# Tuning a nanobody against a Bacillales CDI immunity protein

The target is a CDI immunity protein domain-containing protein from Bacillales, possibly a single domain of it: MSEEVFIIEEFSEKVELMRLYYKIIGDGKFMEAIENFKNKQGFGIDPVCCIFANEYQPGEEGYFGETGVNFSIQPPMAEVEENAIVDENVFFQYLTEAGEDYLTRRPQDRTRVEVSLKELKEILNLS

The starting binder is a nanobody (VHH): DVQLVESGGGLVQPGGSLRLSCAASESISSIRFMAWYRQGPGEQRELVAVIFLYGGTNYADSVKGRFTISRDNAKNMVYLLMSNLRPEDTAVYYCNRIGPDPWGQGTQVTVSS

This is the structural model for those sequences.
Amino acid sequence: MSEEVFIIEEFSEKVELMRLYYKIIGDGKFMEAIENFKNKQGFGIDPVCCIFANEYQPGEEGYFGETGVNFSIQPPMAEVEENAIVDENVFFQYLTEAGEDYLTRRPQDRTRVEVSLKELKEILNLS
Amino acid sequence: DVQLVESGGGLVQPGGSLRLSCAASESISSIRFMAWYRQGPGEQRELVAVIFLYGGTNYADSVKGRFTISRDNAKNMVYLLMSNLRPEDTAVYYCNRIGPDPWGQGTQVTVSS
Repeated sequence: MSEEVFIIEEFSEKVELMRLYYKIIGDGKFMEAIENFKNKQGFGIDPVCCIFANEYQPGEEGYFGETGVNFSIQPPMAEVEENAIVDENVFFQYLTEAGEDYLTRRPQDRTRVEVSLKELKEILNLS
Repeated sequence: DVQLVESGGGLVQPGGSLRLSCAASESISSIRFMAWYRQGPGEQRELVAVIFLYGGTNYADSVKGRFTISRDNAKNMVYLLMSNLRPEDTAVYYCNRIGPDPWGQGTQVTVSS
């Protein structure tokens, strides 16, 4: 069988994949994902993954450039691997959205989430 | 916003089956992900199943092998076939896409002898 890799170009479709990512990893893994992100390391569970550009070297399979974050969905959930590549500002925007959603269910974690996101924003040097 | 109407819930004995339906107010043929969620008594709403536009699926571990999500884009419908039901499957079931759309009223499934 031929396997294709698909790069999502429409921003709204990238947003859908990012939102799906956080729903699939769930509340139980949300804080673990943030801890990985603070080390500029990705986090994934079947069938979704989030990978930072620094995790690849030029020429490696999966390399998508020197900066950014790639959200992907793998077969068999998707017919072919699909990839949503976004810059770190967009990554942080939708992580913040996911954090607000998480806090609607776990409001007791507000301080922990807010501190972690502030630390991550500093690590990513976002303006 | 897409409006979604869930139906097909009811009272069923353990080991029984139900088929839930979700009617969308707009065409779903361009909506990449449709999902079923559930919320049990005193519990948080949880993702149960997701179906990709082209047919791929993902299921929560608690329902894997027992539930089947499907979609009929021509009829603008999403379905959840539930088999071998257990008391812990008792919940209000909701259909939605992956996005900020409002939740419908849901459909109650009660598994009790």

The site combines helical target residues, including E13, R19, L20 and K23, with strand residues I73 and E82 and loop residues P47, M77 and A78. The nanobody approaches with all its CDR loops, while its framework meets target K23 and R105. Numbering is sequential along each chain and follows no antibody scheme.

All structures here are computed, and every binding outcome is a prediction drawn from the modelled interface, not a measurement. Each candidate is built on and compared with the parent, the best design so far. Substitutions always refer to the nanobody.

## 1. What does R32Y/I98S do?

Prediction: The candidate underperforms in silico. In the parent, R32 in CDR1 forms salt bridges with target E13 and E82, while I98 in CDR3 rests against target R19 and L20. Tyrosine gives up the charge and serine most of the nonpolar bulk. Either loss could matter, but the candidate has no reliable placement to inspect.

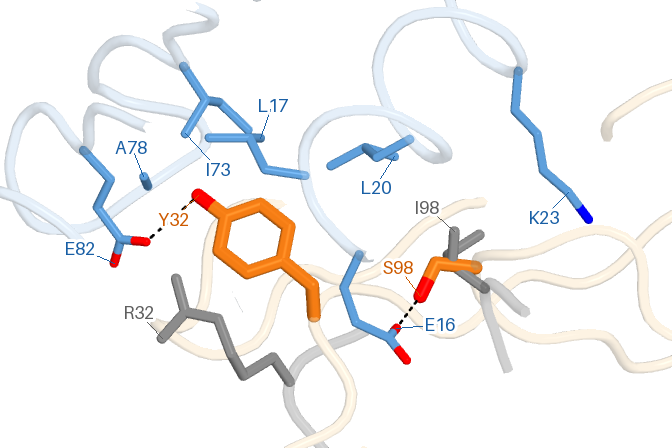
R32Y/I98S near target E16, L20 and E82, with old side chains in gray, new ones in orange and target residues in blue. The close-ups each come from a single predicted structure, whose polar contacts are dashed; a bond that most other predictions lack is treated as absent in the text.

## 2. How does F33V/G56W fare?

Prediction: The modelled interaction gets weaker. F33 in CDR1 sits on a hydrophobic patch of target L20, I73 and M77, and G56 in CDR2 only grazes target P76 and M77. Valine may be too short, or tryptophan too bulky. The binding geometry is uncertain, so neither can be singled out.

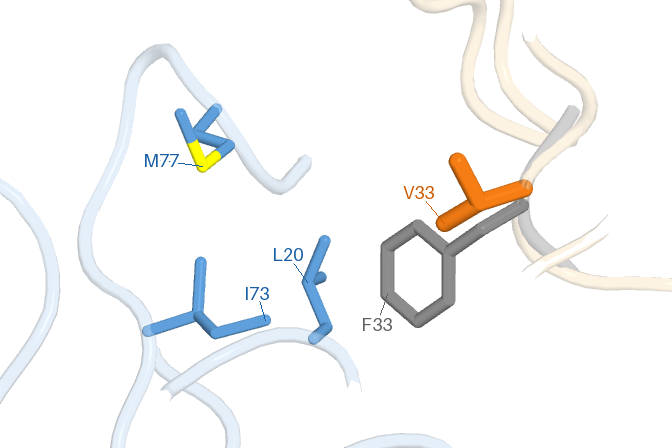
F33V beside target L20, I73 and M77.

## 3. What happens with N58Y/I98L?

Prediction: The pair is predicted to destabilize the complex. N58 in CDR2 touches target P47 in the parent, and tyrosine puts a larger ring there. Leucine keeps position 98 hydrophobic but moves its branch point. With no dependable model of the new contacts, the effects cannot be separated.

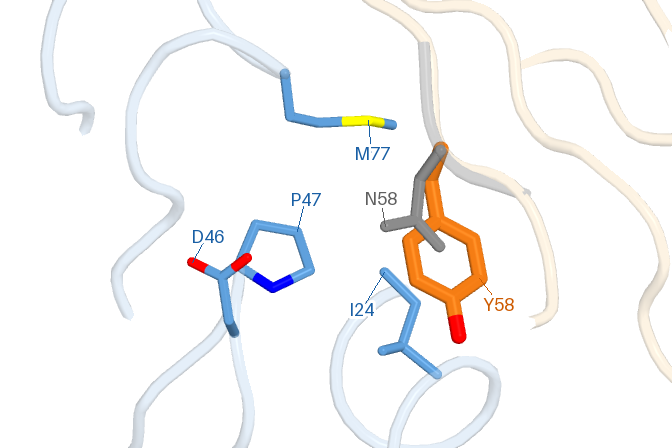
N58Y with target I24, D46, P47 and M77.

## 4. How does F52R/G56S compare?

Prediction: This candidate underperforms the parent in silico. F52 in CDR2 lies against target M77 and A78, and arginine trades that ring for a flexible, charged chain. Serine adds a side chain where glycine had none. The new pose is too uncertain to explain the result.

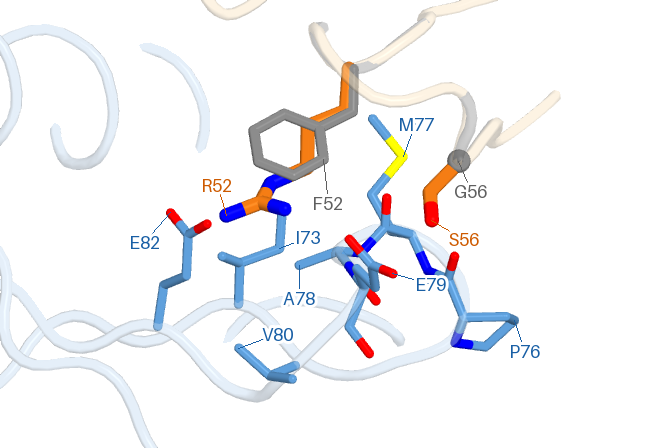
F52R/G56S laid onto the parent's pose, near target P76, M77, A78 and E82.

## 5. What about F52R alone?

Prediction: The modelled interaction weakens, so the starting design remains the parent. Arginine is unfavorable here even with G56 intact. Losing the ring's contact with target M77 and A78 is a plausible cost in this background, though the candidate does not settle into a trustworthy pose.

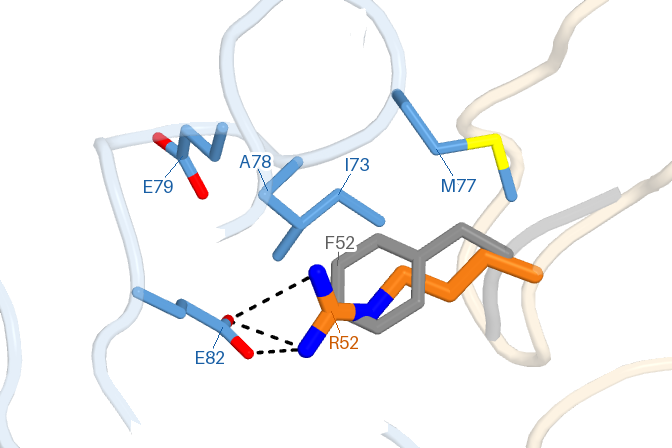
F52R among target I73, M77, A78 and E82.

## 6. What does N58Y do alone?

Prediction: It outperforms the parent by a wide margin in silico and becomes the new parent. Asparagine reaches only target P47, whereas tyrosine also meets target I24 and M77. Its broad ring probably suits this nonpolar surface between helix and loops. The result also points to I98L as the liability in candidate 3, even though leucine and isoleucine are isomers.

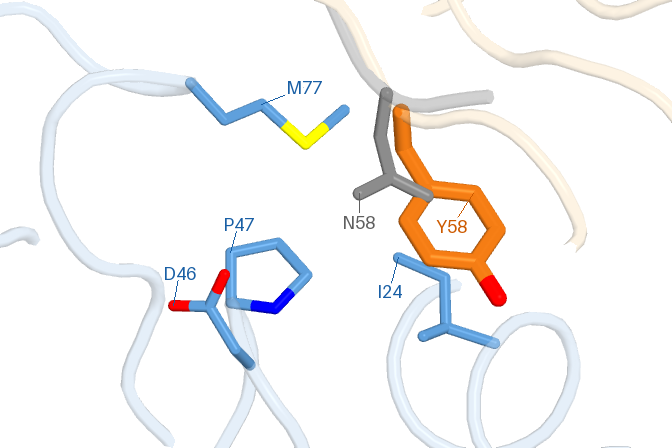
N58Y alongside target I24, D46, P47 and M77.

## 7. How does G56L play out?

Prediction: The modelled interaction gets much weaker. G56 just brushes target P76 and M77, and the leucine variant cannot be placed reliably. The loop may need glycine's small size or backbone freedom. That would fit the tryptophan and serine candidates too, although both carry other substitutions.

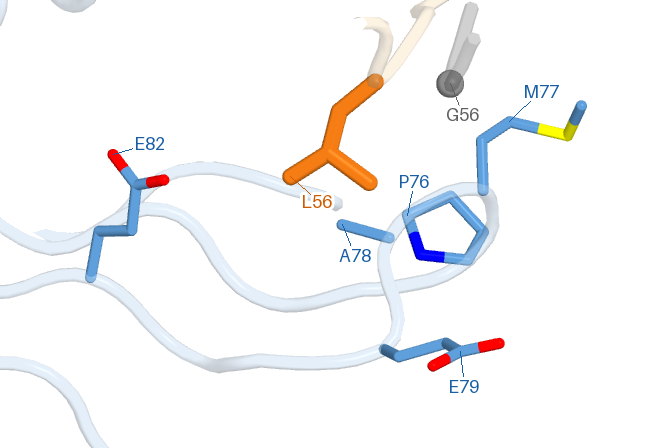
G56L near target P76, M77 and A78.

## 8. What is the effect of I98Y?

Prediction: It is predicted to destabilize the complex severely. The parent's isoleucine nestles against R19 and L20 on the target helix, while the tyrosine variant yields no convincing arrangement. Together with the serine and leucine candidates, this suggests a spot that is sensitive to side-chain shape.

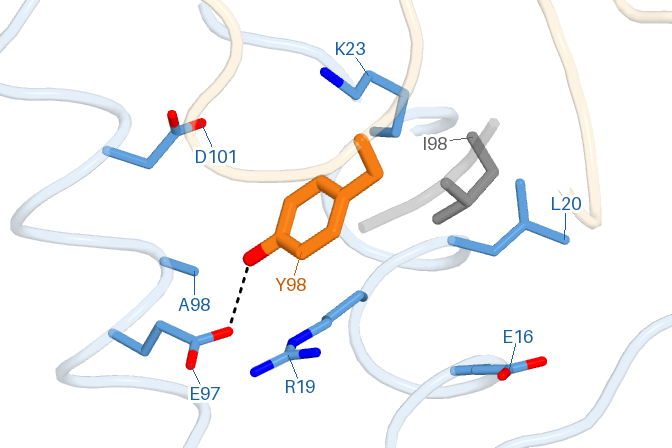
I98Y beside target E16, R19, L20 and K23.

## 9. Where does F52I/Y58L land?

Prediction: It underperforms in silico. L58 touches target I24, P47 and M77, just as tyrosine does. I52 keeps target A78 but loses M77, and binder F33 also leaves M77 while picking up target L17. Binder R32 gains contact with target I8 and a salt bridge to E13. Thinner coverage of M77 may outweigh these gains, but neither substitution is isolated.

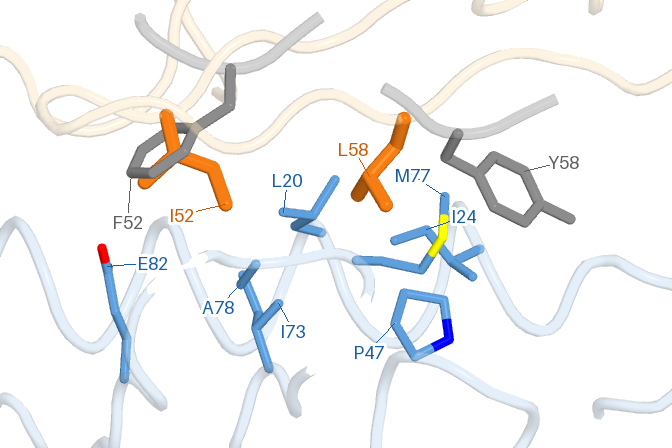
F52I/Y58L with target I24, P47, M77 and A78.

## 10. What comes of F52R/G99D?

Prediction: The pair is predicted to stabilize the complex, and both substitutions carry forward. R52 keeps the contacts with target M77 and A78 and adds a salt bridge to E82, which binder R32 gives up. In CDR3, G99 only skims target R19, whereas D99 forms a salt bridge with it, despite lying near the like-charged target E16.

Charge pairing plausibly helps. However, F52R alone is unfavorable in the starting design, so its value may depend on D99, Y58 or both.

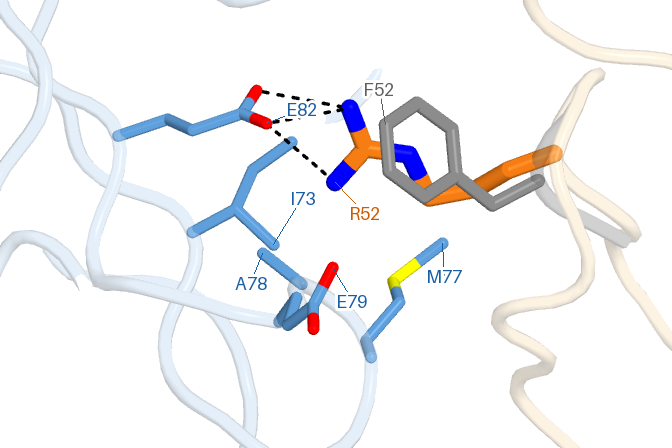
F52R with target M77, A78 and E82.

## 11. How does R32F/D99W perform?

Prediction: The modelled interaction becomes far weaker. F32 touches target S12, E13 and E16 but cannot replace arginine's salt bridges to those glutamates. W99 lies against target R19, E97 and D101, without aspartate's ionic link to R19.

The pose shifts. Binder R52 gains a salt bridge to target E13 but leaves M77, and framework Q44 and L47 lose target R105 and K23, respectively. Aromatic rings seem poor replacements for these charges, though the damage cannot be apportioned.

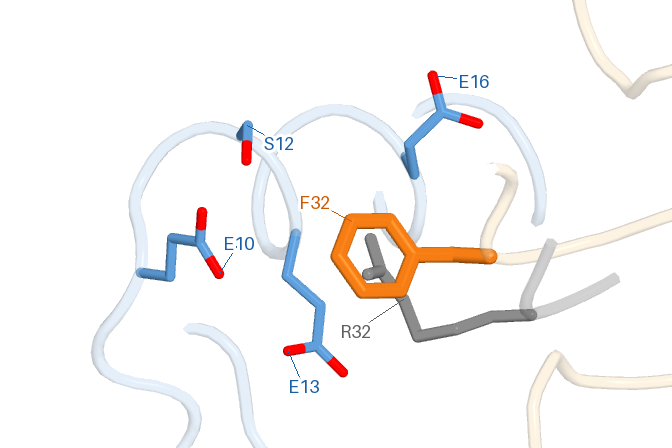
R32F near target E10, S12, E13 and E16.

## 12. What does Y54K change?

Prediction: The candidate outperforms in silico and takes over as parent. Y54 in CDR2 has no lasting contact with the target, while lysine reaches target E82 to form a salt bridge. That added attraction probably outweighs the loss of contact between binder R52 and target A78.

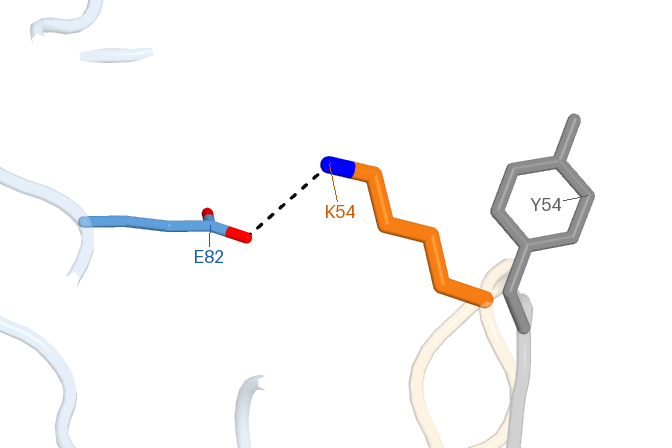
Y54K and target E82.

## 13. What follows from S30G/F33Y?

Prediction: The modelled interaction gets stronger, and both CDR1 substitutions are kept. Position 30 makes no persistent target contact as either serine or glycine. Y33 meets target E16, L20 and I73, as F33 does in the parent. The contacts do not explain the gain, which could come from loop flexibility, the added hydroxyl or both.

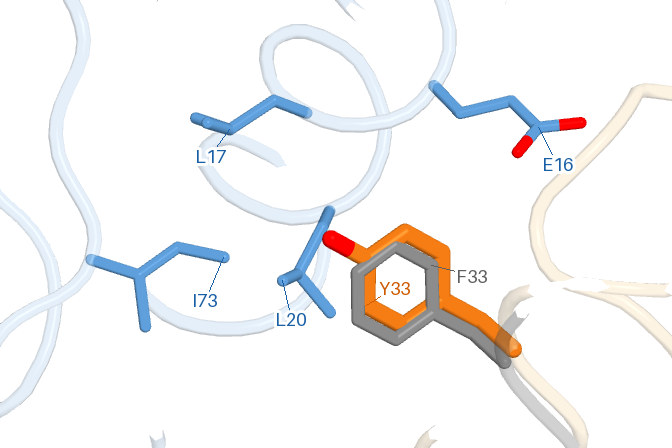
F33Y among target E16, L17, L20 and I73.

## 14. How does Y58K fare?

Prediction: It underperforms badly in silico. Lysine retains target P47 and hydrogen-bonds to the backbone of target D46, but loses I24 and M77. Elsewhere, binder Y33 gains target M77 and binder G56 forms backbone hydrogen bonds with target P76 and M77, while K54 loses its salt bridge to target E82. The new contacts apparently cannot make up for the missing ring and ion pair.

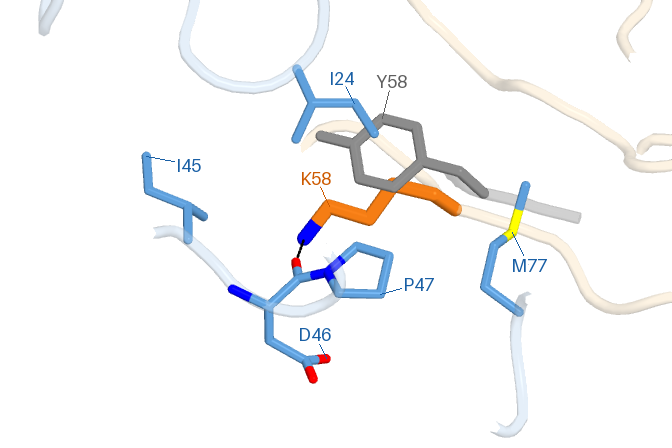
Y58K beside target I24, D46, P47 and M77.

## 15. What happens with T57V/I98Y?

Prediction: The pair is predicted to destabilize the complex sharply. Position 57 in CDR2 makes only glancing contact with target M77, before and after. I98 spans target E16, R19 and L20, but tyrosine keeps only E16. Binder R32 also loses its salt bridge to target E13, while D99 is no longer close to target E16. Given candidate 8, I98Y is the likelier cause, although T57V is untested alone.

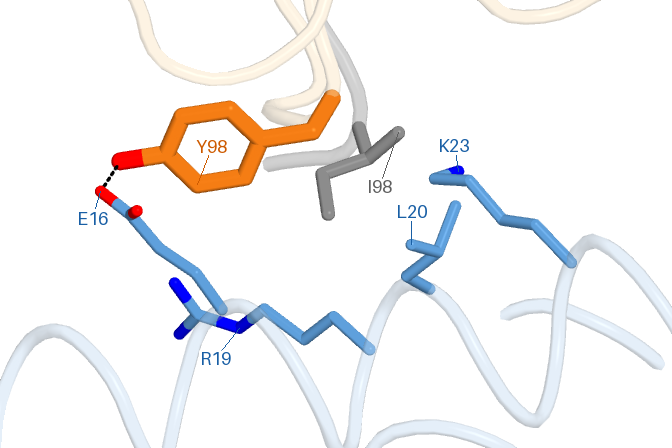
I98Y with target E16, R19, L20 and K23.

## 16. What does the reversion Y58N do?

Prediction: The modelled interaction gets weaker. Asparagine holds on to target P47 and M77 but falls short of I24. Binder R32 gains a salt bridge to target E10, and Q44 a hydrogen bond to the backbone of target R105. These additions do not appear to offset the ring's wider coverage.

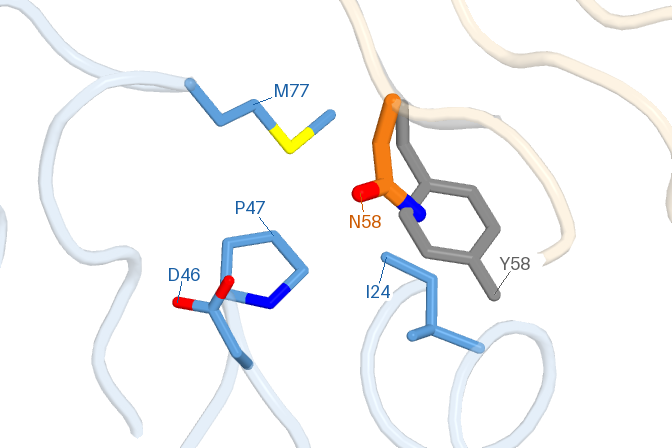
Y58N near target I24, D46, P47 and M77.

## 17. How does Y58L compare on its own?

Prediction: It underperforms by a large margin in silico, and the parent stands. Leucine touches the same target residues as tyrosine, I24, P47 and M77, so contact partners alone do not explain the drop. Even polar asparagine costs less. Tyrosine's flat shape or hydroxyl may therefore matter more than simple hydrophobicity.

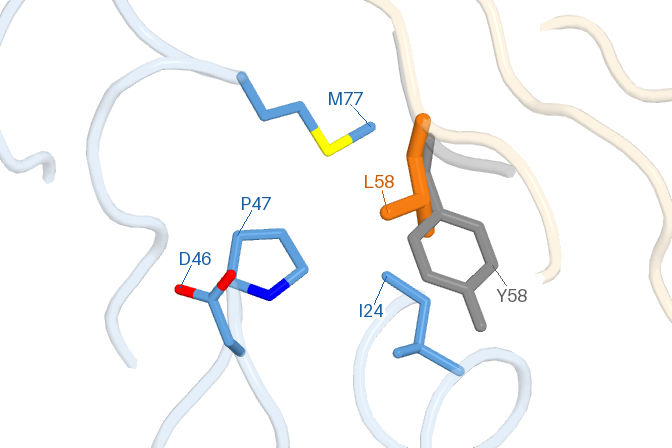
Y58L against target I24, D46, P47 and M77.

## The resulting design

The best design is candidate 13, which carries S30G/F33Y/F52R/Y54K/N58Y/G99D. It far outperforms the start in silico, and its interface is modelled with confidence.

Its sequence is: DVQLVESGGGLVQPGGSLRLSCAASESISGIRYMAWYRQGPGEQRELVAVIRLKGGTYYADSVKGRFTISRDNAKNMVYLLMSNLRPEDTAVYYCNRIDPDPWGQGTQVTVSS

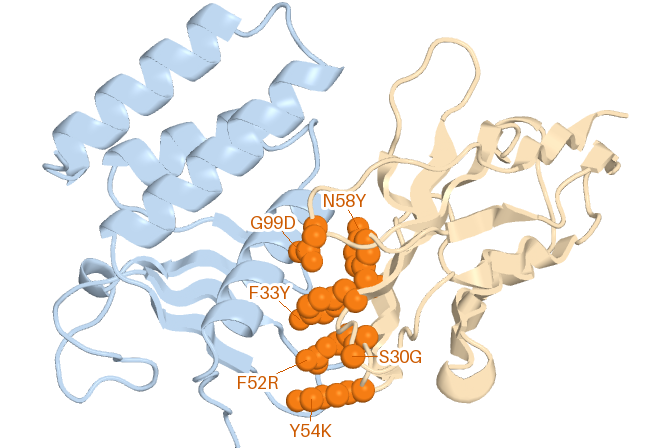
The final complex, with the target in pale blue, the binder in pale orange and side chains that differ from the start as orange spheres.

## What this target wants from a binder

The predictions favor close-fitting side chains on the target's nonpolar surface. The clearest preference is tyrosine at binder position 58, covering target I24, P47 and M77. Isoleucine suits position 98, against target E16, R19 and L20, and an aromatic ring appears to suit position 33, over target L20 and I73. Binder V50 on target L20 and M77, and framework L47 on target K23 and I24, extend this surface, though neither is varied.

Around it, the models favor complementary charges: binder R32 for target E13 and E16, binder R52 and K54 for target E82, and binder D99 for target R19. Only K54 is shown to help as a single substitution, and R52 is favored only in combination.

The predictions argue against replacing Y58 or I98, even with leucine, against adding bulk at G56, and against trading the charges at 32 and 99 together for aromatic rings.